# Reading the interface between a minibinder and an acylphosphatase

The target was an acylphosphatase from Gammaproteobacteria, and the starting design was a helical minibinder of 92 residues.

Target sequence: MQKKAINCIVSGRVQGVGFRMSTSQQCKLLGLKGWVRNLDNGNVEVYVCGDQNLLIQIHKWLLHGPSLAKVINVECVNTDYQEYEDFSIR

Starting design: MPSRFEGLSPKEIRDEYDEAFEMVYTAIEEIESKEERDFVDKVLLIILKRLKRALERQARNYEDNGDFDPEVFETIYDRIESVVRAYRRRRR

Predicted structure:
Amino acid sequence: MQKKAINCIVSGRVQGVGFRMSTSQQCKLLGLKGWVRNLDNGNVEVYVCGDQNLLIQIHKWLLHGPSLAKVINVECVNTDYQEYEDFSIR
Amino acid sequence: MPSRFEGLSPKEIRDEYDEAFEMVYTAIEEIESKEERDFVDKVLLIILKRLKRALERQARNYEDNGDFDPEVFETIYDRIESVVRAYRRRRR
């Protein structure tokens, strides 16, 4: 269908555990574009754009993250679509 | 001689872990994305995956217990770096 975008804030034990790299790997496998970054408050921010069904899949994955992560909360909001060539780690 | 990772703050420790994870994930991804992998590629992939697991165990110990051993971390970091360099030289 129509391409969509979400911005997600992930909280918990999510820095120093390979979260950004694992998120990038998952997004690339799904063909999703965007970026992921660490926030100064210890959270991780993810912007993901692409097919709505695949956005639902990455949202589900973010609830758990890589095995070392302990995700407490994932808050995703629909946001403006922006065109990206790939998925990057910031 | 003290490790170059001595005296890091908790944030710096997590940043160094994430840098090490980036090296090993990137190399694994590069090898796994090849259409054809030879015997050396397969061996390097096994080694990188073992180093990733060792890194994960150390990161878990830090997050669970607050234990960060700069010398152990440096050993794992240097091994990852060495394998990545060997792959990069051979890739060409």

All structures and binding effects described here were computed, and none was measured.

The binder met the target with two helices. On the first, R14, Y17, D18 and F21 gathered around the target loop running from Q15 to G18. Farther along, binder E22, Y25 and E29 faced the target helix bearing M21, S22 and K28. On the second, binder R60 lay against target L68, while binder E63 and D64 met target R13.

## Candidate 1: E29Q+E56V+A59H

Binder E29 formed a salt bridge with target K28. On the second helix, binder E56 grazed target L68, and binder A59 grazed target G16 and L68. With all three replaced, the candidate was predicted to bind much more weakly than the starting design. It had no reliable pose, so the loss could not be traced to any one replacement.

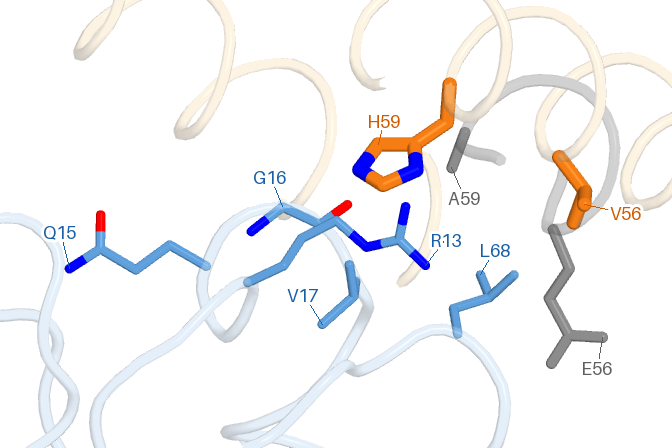
E56V and A59H near target R13, G16 and L68, with old side chains in gray, new ones in orange and target residues in blue. Only one of the repeated predictions is pictured each time, with dashes for its possible hydrogen bonds; the text follows the consensus of the predictions, so the two can differ.

## Candidate 2: D18N

Binder D18 hydrogen-bonded to target N38 and the backbone of G16, V17 and G18, and also touched target M21. Exchanging its carboxylate for an amide was predicted to diminish binding greatly, and the binder could no longer be placed with confidence. Asparagine is almost the same size, so charge and hydrogen bonding probably mattered. This loop normally cradles a phosphate, and its backbone NH groups should suit an anion.

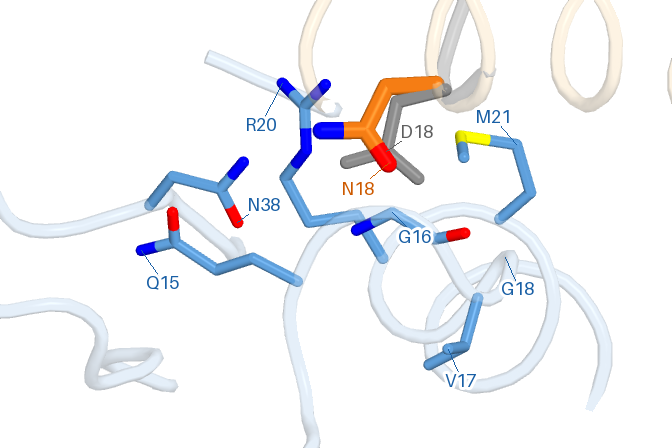
D18N laid onto the earlier design's pose, beside target G16, V17, G18 and N38.

## Candidate 3: F21I+E56N+E63R

Binder F21 rested on target V17 and G18, binder E56 brushed target L68, and binder E63 lay against target R13. The combination was computed to be highly unfavorable and gave no dependable pose. Losing the aromatic ring or bringing a positive charge toward target R13 could each have contributed, but the effects were not separated.

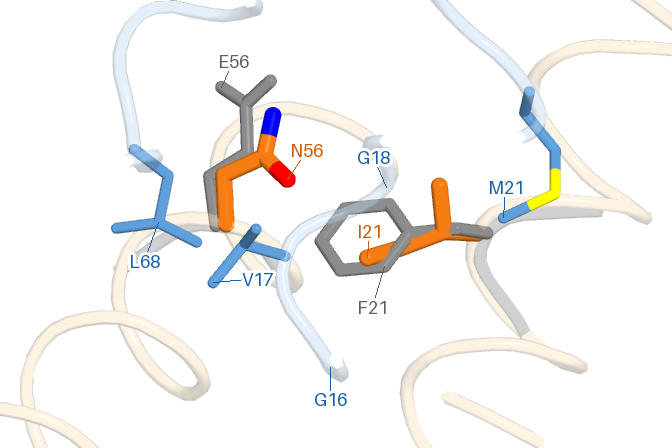
F21I and E56N laid onto the earlier design's pose, near target V17, G18 and L68.

## Candidate 4: E56F

Binder E56, in only slight contact with target L68, was replaced by phenylalanine. The candidate was predicted to bind more weakly. Both F56 and binder F21 now packed against target L68, so the contacts did not explain the loss. Added hydrophobic contact did not guarantee a better prediction.

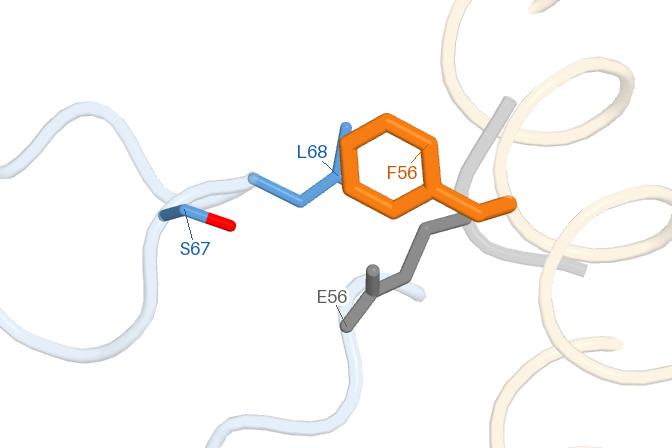
E56F beside target S67 and L68.

## Candidate 5: R60E

Binder R60 leaned on target L68. Reversing its charge was predicted to boost binding, and this became the best design so far. E60 kept the same contact, so packing offered no explanation. A negative charge may have suited the neighborhood of target R13, although no salt bridge appeared between them.

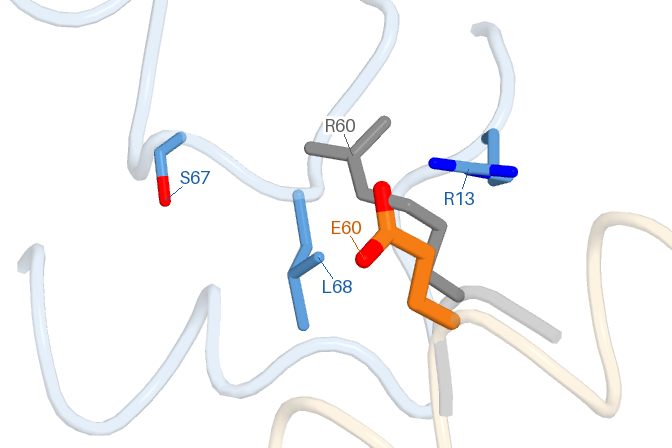
R60E with target R13, S67 and L68.

## Candidate 6: E29F

This replacement removed the salt bridge from binder E29 to target K28. It was computed to be unfavorable and was not kept. F29 settled against target Q25 and L29 and binder Y25 packed on target S22, but binder R14 lost its packing on target Q15. In this setting, the new packing apparently did not repay what was given up.

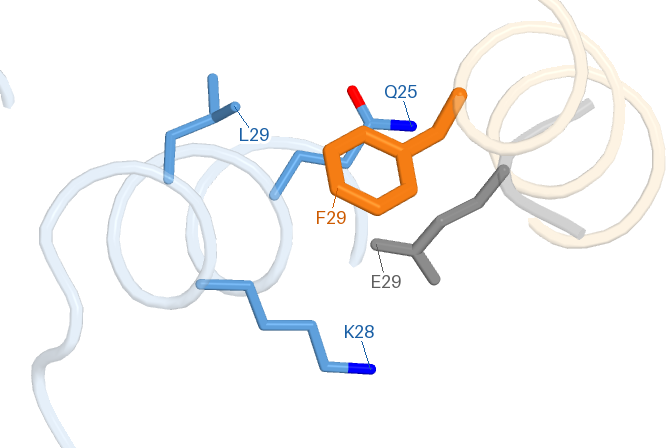
E29F among target Q25, K28 and L29.

## Candidate 7: E60Q

Binder E60, lying against target L68, was exchanged for its neutral counterpart. Much weaker binding was predicted than for the best design so far, although Q60 still touched target L68. This supported a role for the negative charge. Charge alone, however, did not explain why glutamine fared so poorly when even arginine had been tolerated.

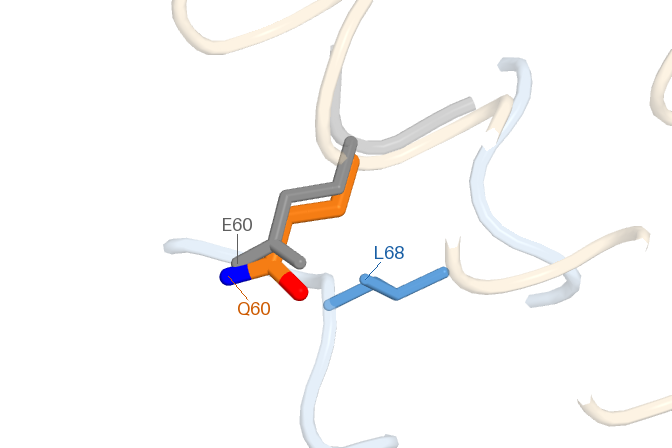
E60Q next to target L68.

## Candidate 8: E63H

Binder E63 packed against target R13. With histidine there, the candidate was predicted to bind more tightly and became the best design so far. H63 retained that contact, reached target G16 and V17, and hydrogen-bonded to the backbone of G16. Binder R14 gained a hydrogen bond to target Q15 but left G16, and binder D18 lost touch with target M21. A ring able both to pack and to hydrogen-bond probably suited this exposed loop.

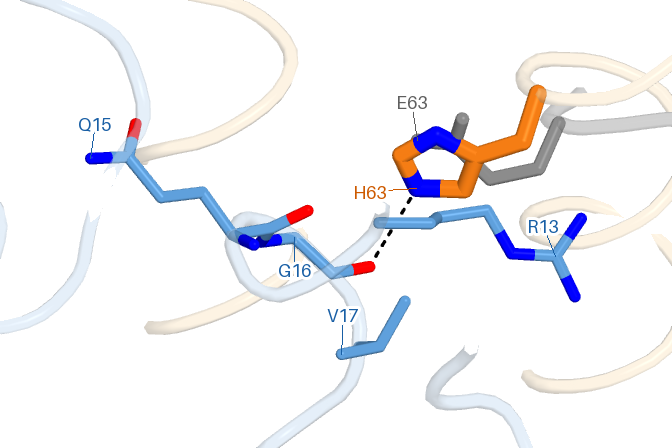
E63H against target R13, Q15, G16 and V17.

## Candidate 9: E22D

In the best design so far, binder E22 formed a salt bridge with target R20 and touched target M21 and I89. Shortening it left predicted binding essentially unchanged, and E22 was retained. D22 kept the salt bridge but lost the packing. New salt bridges, from binder K11 to target D40 and from binder E19 to target R20, may have compensated.

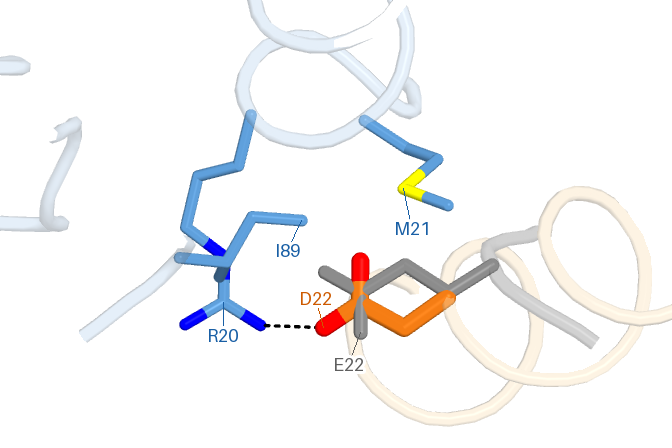
E22D near target R20, M21 and I89.

## Candidate 10: Y25L

The ring of binder Y25 rested on target M21. A leucine in its place was computed to be favorable and was carried forward with R60E and E63H. L25 still packed on target M21, its backbone hydrogen-bonded to target Q25, and binder K11 came into contact with target D40. The smaller hydrophobic side chain may have let the binder and target helices fit together better.

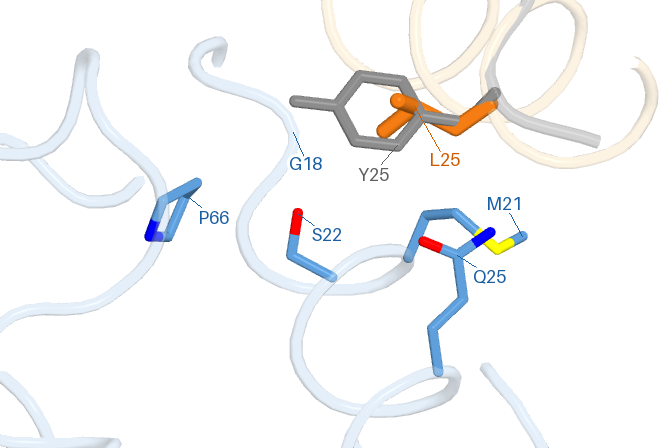
Y25L facing target G18, M21, S22 and Q25.

## Candidate 11: A59Y

Binder A59 only skimmed target G16 and L68. Tyrosine there was predicted to diminish binding sharply. Y59 nevertheless touched target R13, G16, V17 and L68 and hydrogen-bonded to the backbone of Q15, and binder E60 gained a salt bridge to target R13. Among the losses were the hydrogen bond from binder H63 to target G16 and the salt bridge from binder E29 to target K28. The large ring probably crowded the loop and disturbed its neighbors.

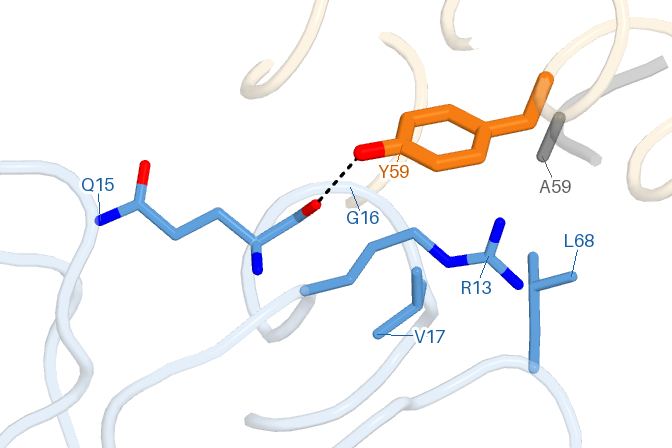
A59Y amid target R13, Q15, G16, V17 and L68.

## Candidate 12: E56K

Binder E56 sat at the fringe of target S67 and L68. The lysine version was predicted to bind far more weakly. K56 hydrogen-bonded to target S67 and binder F21 reached target L68, while the salt bridge from binder E29 to target K28 disappeared. Since phenylalanine had also fared worse, the negative charge at position 56 may have been useful despite its scant direct contact.

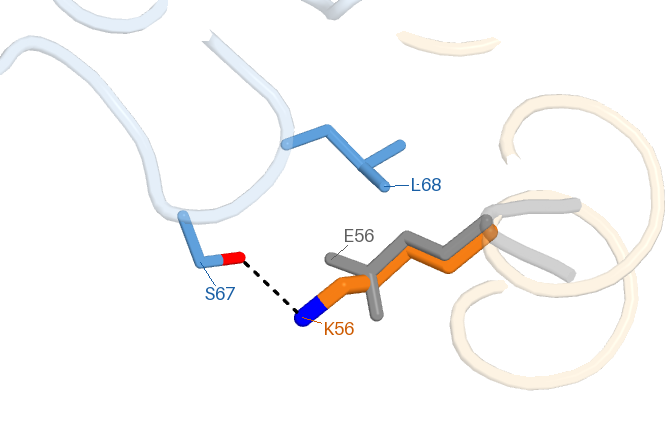
E56K alongside target S67 and L68.

## Candidate 13: R14L+E29F+S33M

Binder R14 packed on and hydrogen-bonded to target Q15. Binder E29 touched target Q25 and paired with K28, while binder S33 had no lasting contact. Together, the replacements were predicted to boost binding, giving a new best design so far.

L14 lay on target Q15 and G16, F29 on target Q25 and L29, and M33 on target L29. Binder H63 lost its contacts with target G16, and binder K11 left target D40. E29F alone had been unfavorable in an earlier design, so its value may have depended on its surroundings, perhaps a hydrophobic patch shared with M33. No single replacement could be credited.

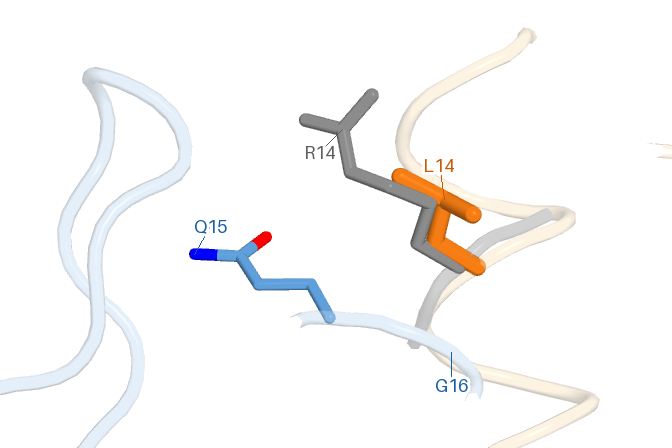
R14L beside target Q15 and G16.

## Candidate 14: F29V

Binder F29 spanned target Q25 and L29. Trimming it to valine was computed to be unfavorable. V29 reached only target Q25, and binder M33 also lost its hold on target L29. This suggested that the larger side chain supported the packing at this end of the helix.

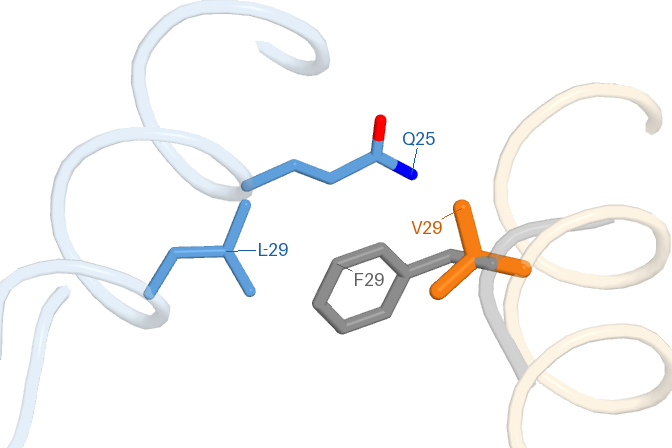
F29V opposite target Q25 and L29.

## Candidate 15: F29Y+E60R+D64L

Binder F29 covered target Q25 and L29, binder E60 touched target L68, and binder D64 formed a salt bridge with target R13. This candidate was predicted to bind more weakly than the best design so far. Y29 and R60 kept the existing contacts, but L64 scarcely reached target R13. Removing acidic groups near that arginine was a plausible cause, consistent with candidate 5, though no replacement was isolated here.

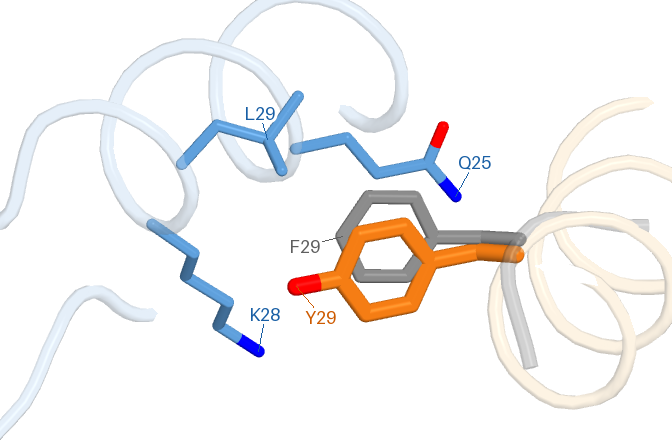
F29Y near target Q25, K28 and L29.

## Candidate 16: L25F

Binder L25 packed on target M21, with its backbone hydrogen-bonded to target Q25. Phenylalanine was predicted to diminish binding markedly. F25 preserved those contacts and also touched target G18. As tyrosine had likewise been inferior to leucine, an aromatic ring was probably too bulky or rigid for this spot.

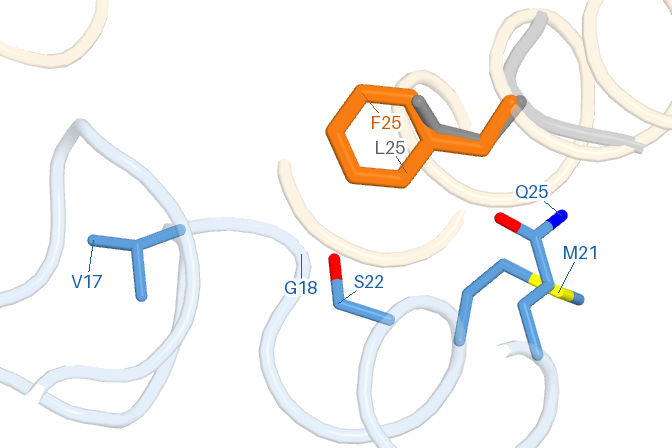
L25F against target G18, M21, S22 and Q25.

## Candidate 17: Y17H

Binder Y17 lay over target G16. Histidine was computed to be about neutral, so the tyrosine stayed. H17 made the same contact, suggesting that either flat ring could cover the glycine and that the tyrosine hydroxyl added little.

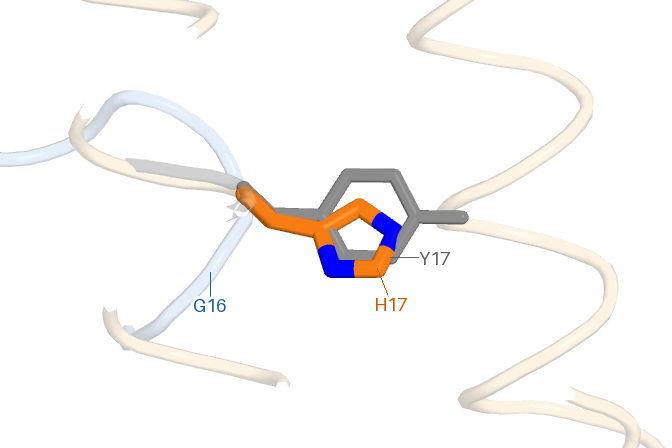
Y17H over target G16.

## Candidate 18: F21N

Binder F21 extended across target G16, V17 and G18. With asparagine, the candidate was predicted to bind much more weakly. N21 touched only target G18. Glycines leave the backbone open to a broad, flat side chain, and a small polar amide probably could not cover that surface or pack against the valine.

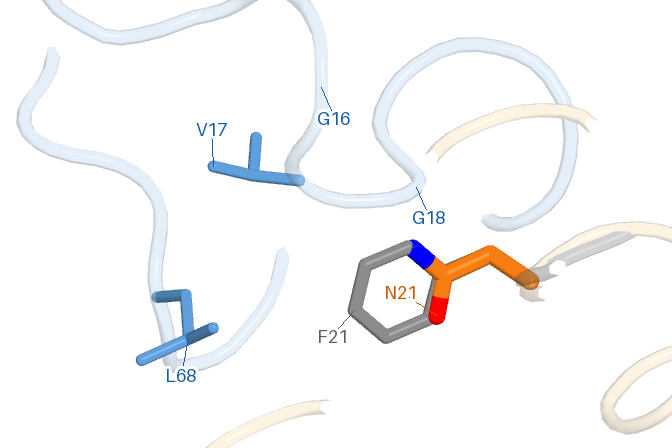
F21N near target G16, V17, G18 and L68.

## Candidate 19: L25A

Binder L25, resting on target M21 and linked through its backbone to target Q25, was cut back to alanine. The replacement was computed to be unfavorable, although both contacts survived. A methyl group presumably buried less of the methionine. Leucine thus appeared to offer a useful size between alanine and the aromatic residues.

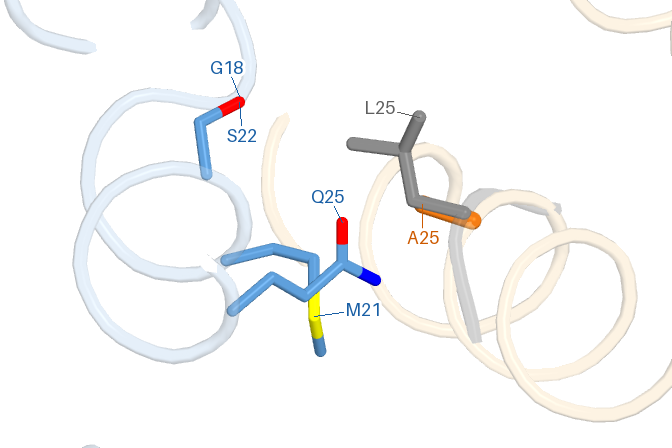
A25, from L25A, facing target G18, M21, S22 and Q25.

## The final design

Candidate 13 was the best overall. It carried R14L+Y25L+E29F+S33M+R60E+E63H, had a confidently modelled interface, and was predicted to bind much more tightly than the starting design.

Final sequence: MPSRFEGLSPKEILDEYDEAFEMVLTAIFEIEMKEERDFVDKVLLIILKRLKRALERQAENYHDNGDFDPEVFETIYDRIESVVRAYRRRRR

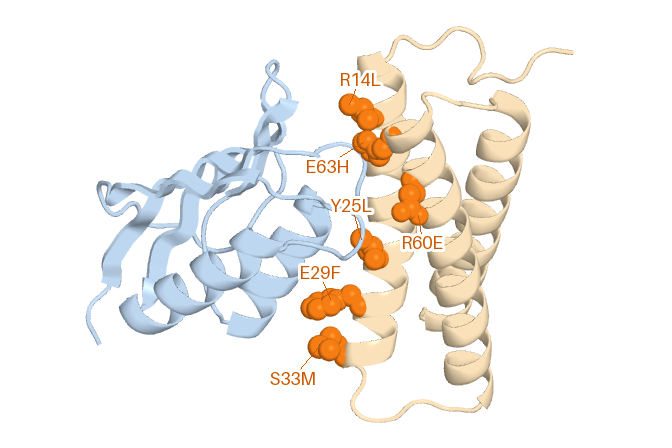
The whole final complex, with the target in pale blue, the binder in pale orange and side chains that differ from the start as orange spheres.

## What this target wants from a binder

The predictions favored a close fit to the target loop from Q15 to G18. Binder D18 supplied a carboxylate for its backbone and for target N38, and binder F21 supplied a broad hydrophobic ring. Tyrosine or histidine served at binder position 17. Binder H63 packed on target R13 and V17 and, in the final design, hydrogen-bonded to the backbone of target Q15.

Along the target helix, the predictions favored a medium-sized aliphatic residue, leucine, at binder position 25 against target M21. Binder F29 and M33 covered target Q25 and L29, though their gain was seen only together with L14 at the loop. Binder position 22 accepted either acidic residue. On the second helix, glutamate was preferred at binder positions 56 and 60, and the best design kept binder D64 paired with target R13.

The predictions argued against neutralizing binder D18 or E60, making position 21 small and polar, shrinking L25 or F29, and placing aromatic rings at positions 25, 56 or 59 or lysine at 56. Several such replacements added contacts and still weakened predicted binding, so suitable size and charge were better guides than the amount of contact.